A minibinder against an LTD domain-containing protein

The target was an LTD domain-containing protein, or one domain of it: MANSATINVTATLLPDTISKVIEGSCTISPADANDKWYYKFTNVSNSSTDLIAGYFLDYTGIDDDTAPTAVASADKVNFLFIKNTHASADVYIVLDAGTASTSVGDGIKIAAGHSWFGNLPNTTVADIHAITSTGTVDCVVAALLDDVA

The starting binder: GSKYYFDKDGKLVKLIMKVKNDNGEQYIKTNPGHTVEIITEDIKDEDGKKKKRKRRIIKLTNIEKTFDKDDPDKLLFKLTMTVIYIQVKDEN

Predicted complex (target, then binder):
């Protein structure tokens, strides 16, 4: 029996006269036992910086781990979730190692109170940068990482 | 603004927010959930010998509700995302 991750999404759109439900599901099979969970309440600044940094969460291995493993820039990101918890500021991310910016058409905009998530087949930790539209923004960041070191 | 609620371990358990967007302010209520459970099972190997299997079940849940800016009882959009990550180890 191998490790597995299942993502389920349900979106309910309630216009004035018609309601629609959009659903999706997928399964990600981690490459090996080095695939690890990342979960961190993250402060994003108004300068382009790495979104994912520091250490894997304590739950990364099934055994108790007294020494957390550091996230490396070359670690692969199989799945990313980010939630912008700010009341008004936007967060912008890029997935291509470029500089994150607030320019229209550059990367992905995550408006205040909203989230973004996706499967990332060819992305490393080093490819993901983030910036805020103003000040600093706290985000919930979760990822399934392949620890290549 | 936003109201953040953390448990005793420092994990975010509840978020209540009123946000600005291009159409004015919206009221968003969200409860991100992150839980971990460990289950131990008795199994048999290929030789019929008993051994134990551990499963660590990690669940991330995100629920977001967006309401009309002029009618806070009128729900416009609901998003639910659930990630379930299961790690497996057989013990010696």

All structures and binding outcomes described here were predicted by computation, and none was measured.

Given R53L+R55N+R56L+F77L, the first candidate was expected to bind far more weakly than the starting design. Binder R56 had lain against target Y59 and I62, hydrogen bonding to the Y59 backbone, and binder F77 had covered target A11 and L13. The other two arginines had only grazed the target. The candidate could not be placed reliably, so the loss could not be traced to one swap. The starting design remained the current lead.

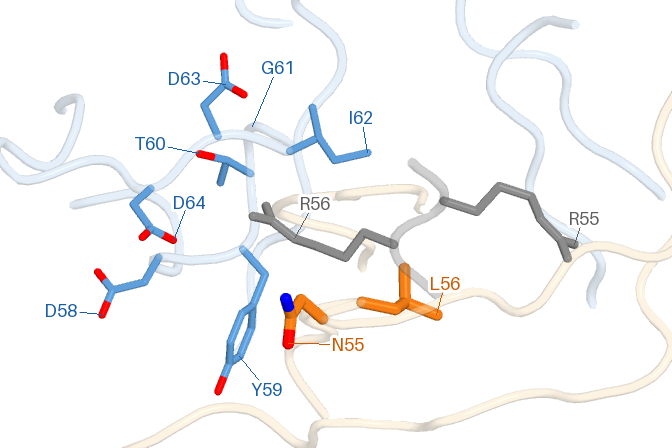
R56L and R55N overlaid on the earlier pose near target Y59 and I62, with old side chains gray, new ones orange and target residues blue. Dashes in these pictures mark polar contacts in a single prediction; only those that persist from model to model count as bonds in the text.

Candidate V19D+K20L+H34R+N62L showed a large loss in predicted affinity. Binder V19 and K20 had met target A87, while binder H34 and N62 had hydrogen bonded to target W37 and S115, respectively. No dependable complex emerged, perhaps because several patches were disturbed at once.

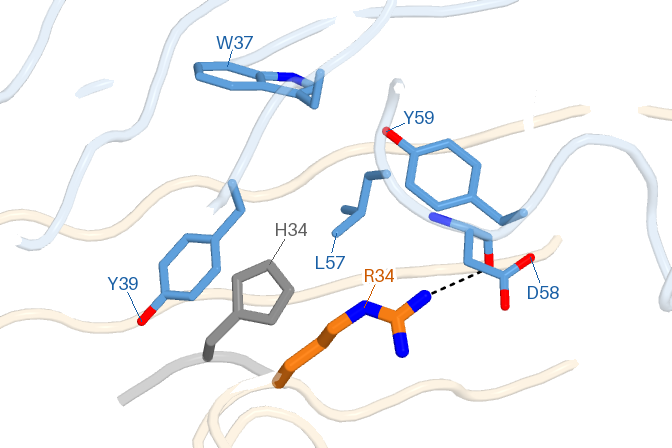
H34R, with target W37, Y39 and L57.

Modeled next was H34R alone, and it appeared to impair binding. The histidine had nestled against target W37 and Y39, whereas arginine only brushed target W37 and L57 and made no hydrogen bond to the tryptophan. A compact polar ring seemed to suit this aromatic patch better than a long, charged chain.

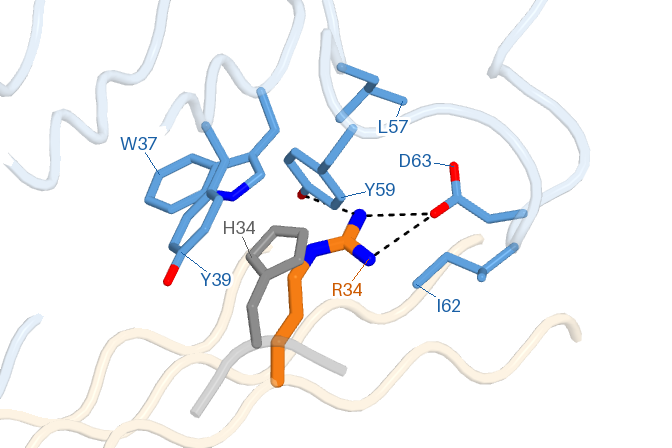
H34R, with target W37, Y39, L57 and Y59.

Predicted binding by the M17Q candidate surpassed that of the current lead. Methionine had rested on target T85, H86 and G113, and glutamine instead hydrogen bonded to the backbone of the first two. An amide of similar reach probably satisfied polar groups in this loop that methionine could only cover. Binder L60 also gained contact with target A142, and M17Q was carried forward.

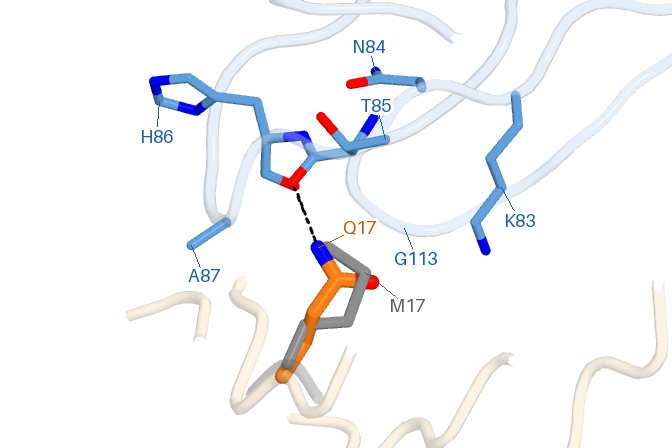
M17Q, with target T85, H86 and G113.

With Q87L in place, the binder was predicted to hold the target about as well as the current lead. Leucine kept the glutamine's contact with target N3 and also reached target A33. The extra contact brought no evident benefit, and the swap was not kept.

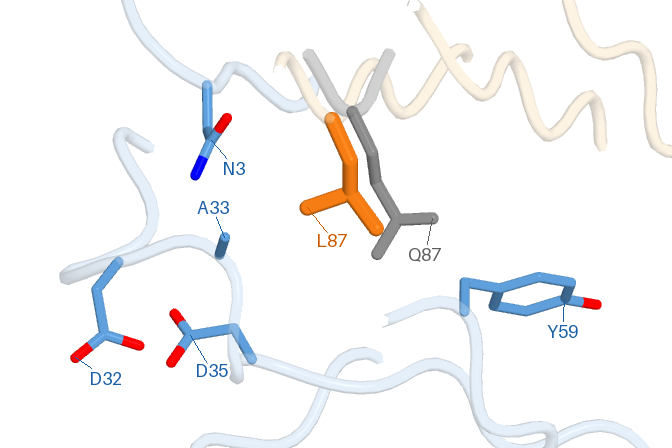
Q87L, with target N3 and A33.

The I28E+E64Q+L75W+L79S candidate, set against the current lead, was computed to be a far weaker binder. Binder E64 had formed a salt bridge with target K83 and a hydrogen bond with target S115, while binder I28, L75 and L79 had touched target G113, L14 and A11, respectively. Removing the charge pair and making two nonpolar contacts polar could both have hurt, but there was no trustworthy structure to tell.

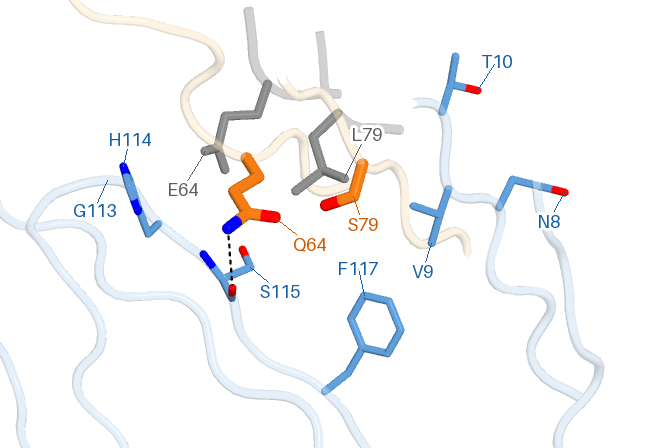
E64Q and L79S, with target V9, T10, H114 and S115.

Given N21E, the model expected diminished binding. The asparagine, in a binder loop, had touched target A111 and hydrogen bonded to the backbone of target A112. Glutamate bonded to target H114 instead, and binder V19 and K20 lost their hold on target A87. A carboxylate cannot donate a hydrogen bond as an amide can, which may have shifted the loop.

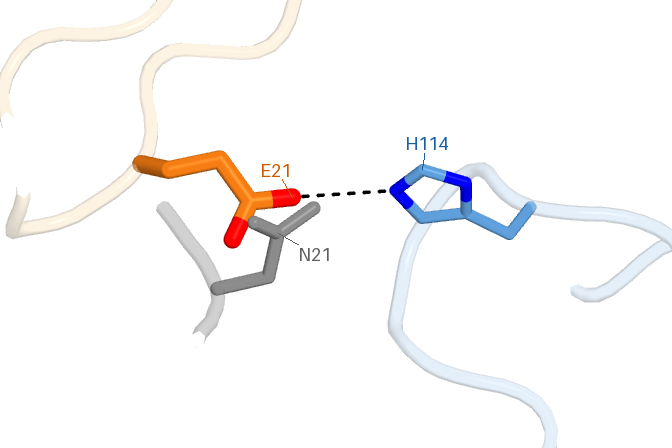
N21E near target H114, with the old binder overlaid on the new pose.

Candidate V19L showed a large loss in computed affinity. Leucine touched target A87 just as valine had, but the hydrogen bonds from binder Q17 to target H86 and from binder K20 to target A87 disappeared. The longer side chain may have displaced its neighbors on the second strand, although the contacts did not fully explain so large a drop.

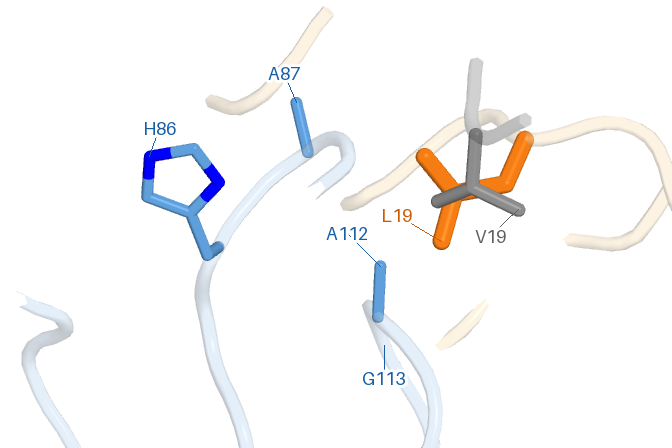
V19L, with target H86, A87 and G113.

The next swap modeled was Q17L, and it appeared to impair binding severely. Leucine lay against target T85 and G113, much as the original methionine had, and could not make the glutamine's hydrogen bonds to the target backbone. This supported the inference that the site favored a polar side chain.

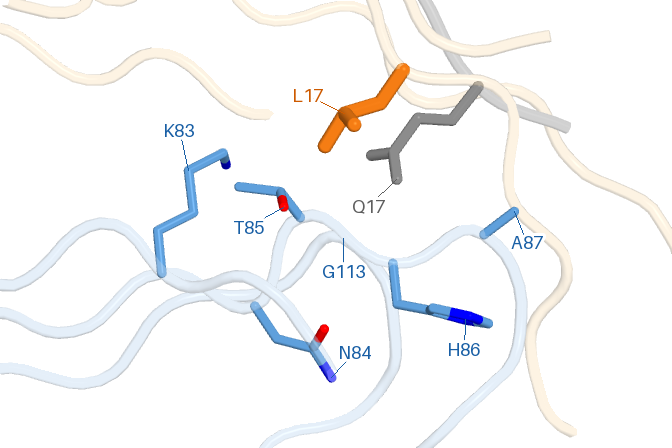
Q17L, with target T85, H86 and G113.

Predicted binding by S2E+R56W+E64P+M81Y trailed far behind that of the current lead. Binder S2 and R56 had bonded to the target backbone at T85 and G61, binder E64 had paired with target K83, and binder M81 had lain on target F81 and F117. Proline would remove the salt bridge and tends to disrupt strands, and tyrosine might crowd the phenylalanines. Without a credible binding arrangement, these remained conjectures.

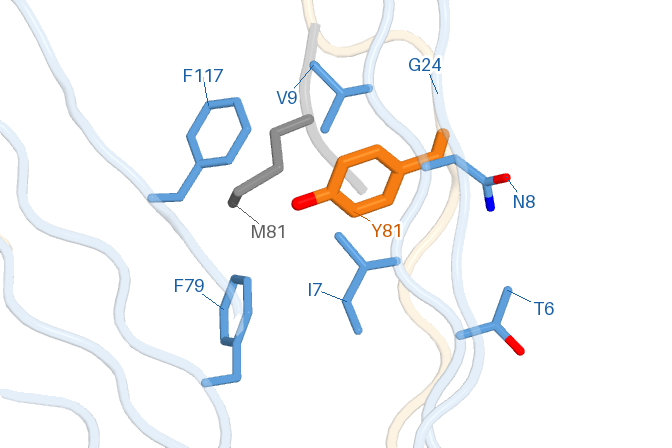
M81Y overlaid on the earlier pose, with target I7, V9, F79 and F117.

With Q17I in place, the binder was expected to hold the target less well. Isoleucine, like leucine, traded the hydrogen bonds for simple contact with target T85 and G113. The penalty was milder, but methionine, leucine and isoleucine had now all fallen short of glutamine.

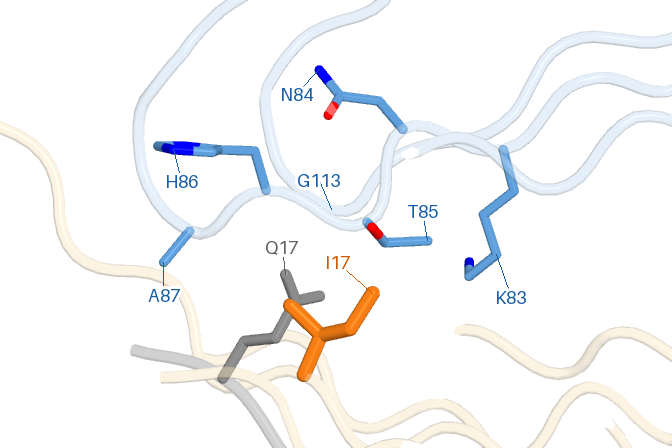
Q17I, with target T85, H86 and G113.

The L60Y candidate, set against the current lead, was a roughly equivalent binder in the prediction. From the binder's fourth strand, tyrosine met the same target residues as leucine: W37, Y39, F81 and A142. This largely aromatic surface apparently had room for a ring without rewarding it, and leucine stayed.

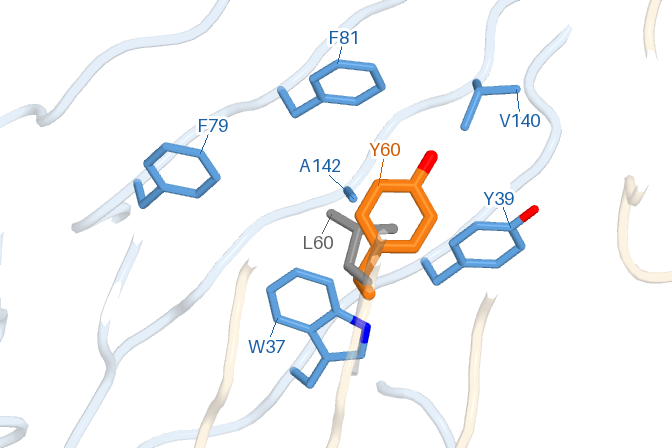
L60Y, with target W37, Y39, F81 and A142.

Given Y4T, weaker binding was expected. The tyrosine, on the binder's first strand, had leaned on target F41 and T85 and hydrogen bonded to both the backbone and side chain of the latter. Threonine made no lasting contact, presumably because it was too short to span the gap.

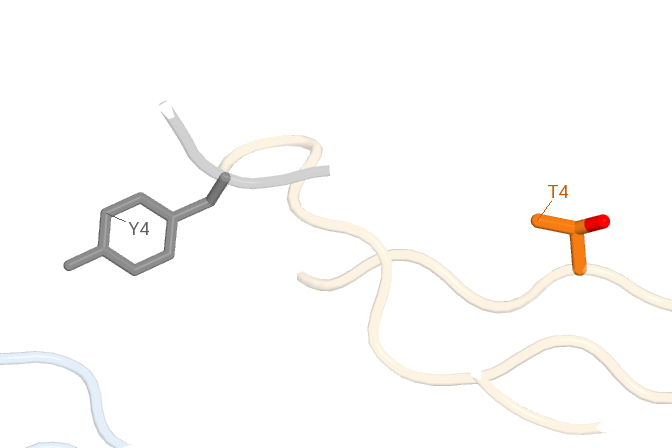
Y4T, with the old binder overlaid on the new pose and no target residue near enough to draw.

Candidate Q17I+M81V+V83M+I86T showed a large loss in modeled affinity. On the binder's fifth strand, V81 still met target F81 and F117 and added V9, M83 still met target I7, W37 and F79, and T86 kept the backbone pairing with target S4. Binder I17 again lacked the glutamine's hydrogen bonds. Since Q17I alone had cost less, the other swaps probably added to the damage, though their contacts did not show how.

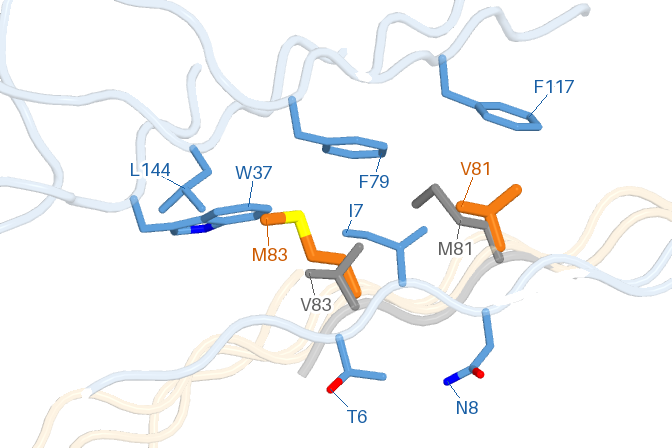
V83M and M81V, with target I7, W37, F79 and F117.

Modeled next was Y4R+Y5E+P32L+I84T, and it appeared to enhance binding. Binder R4 kept contact with target F41 and a hydrogen bond to target T85, and added a salt bridge with target D138. Binder L32 settled against target F81, K83 and V140, where proline had made no lasting contact. Binder position 5 stayed out of the interface, and T84 preserved the backbone bond to target T6.

The new charge pair and nonpolar contact were both plausible contributors, but neither was tested alone. The gain came despite lost hydrogen bonds to the target backbone at H86, A87 and A112, so those were apparently not essential. All four swaps were carried forward.

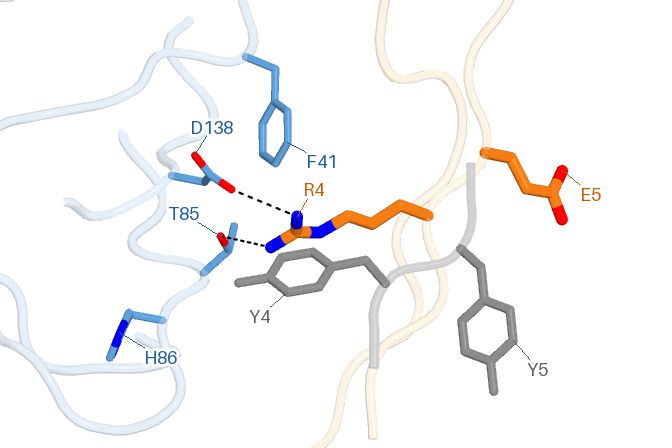
Y4R and Y5E, with target F41, T85 and D138.

Predicted binding by the L75Q candidate resembled that of the current lead. Glutamine touched target L14 as leucine had, suggesting that this binder loop position did not need a nonpolar side chain. Hydrogen bonds to the backbone of target H86 and A87 returned while other contacts slipped, and the swap was not kept.

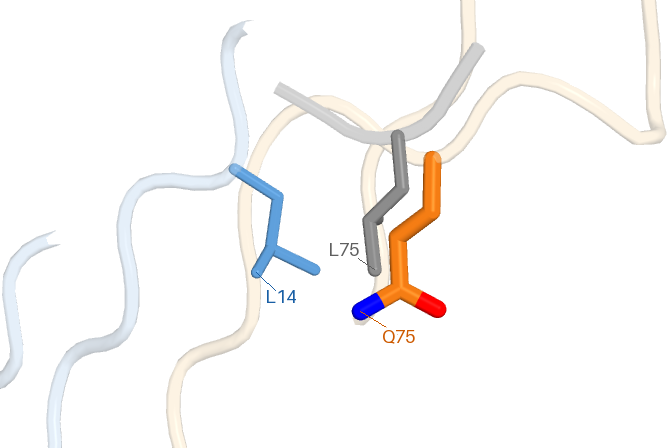
L75Q, with target L14.

The best design overall carried Y4R+Y5E+M17Q+P32L+I84T. Its interface was modeled with confidence, and it was predicted to bind far better than the starting design.

Its sequence: GSKREFDKDGKLVKLIQKVKNDNGEQYIKTNLGHTVEIITEDIKDEDGKKKKRKRRIIKLTNIEKTFDKDDPDKLLFKLTMTVTYIQVKDEN

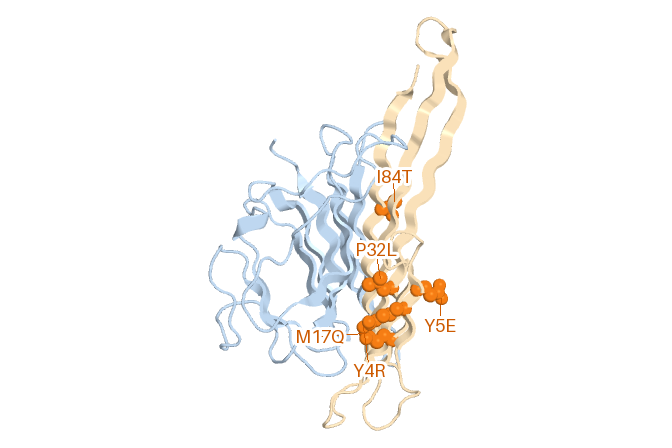
The whole final complex, with the target pale blue, the binder pale orange and side chains that differ from the start as orange spheres.

The predictions favored a binder whose fifth strand, from L76 to I86, paired backbone to backbone with the target from S4 to L14. Alongside that pairing, binder L32, I58, L60, M81, V83 and Y85 laid nonpolar or aromatic side chains over the face formed by target W37, F79, F81 and F117. Around this core, the preferred binder residues were glutamine at 17 for the backbone at target T85, histidine at 34 for target W37 and Y39, a compact valine at 19 and asparagine at 21. Binder position 4 called for a long, hydrogen-bonding side chain able to reach target F41 and T85. Binder R56 against target Y59 and binder E64 against target K83 were also retained, though neither was tested singly.

The predictions counted against nonpolar residues at binder position 17, extra bulk at 19, glutamate at 21, arginine at 34 and a short side chain at 4. The swaps tried at 60, 75 and 87 were tolerated, but brought no expected gain in binding.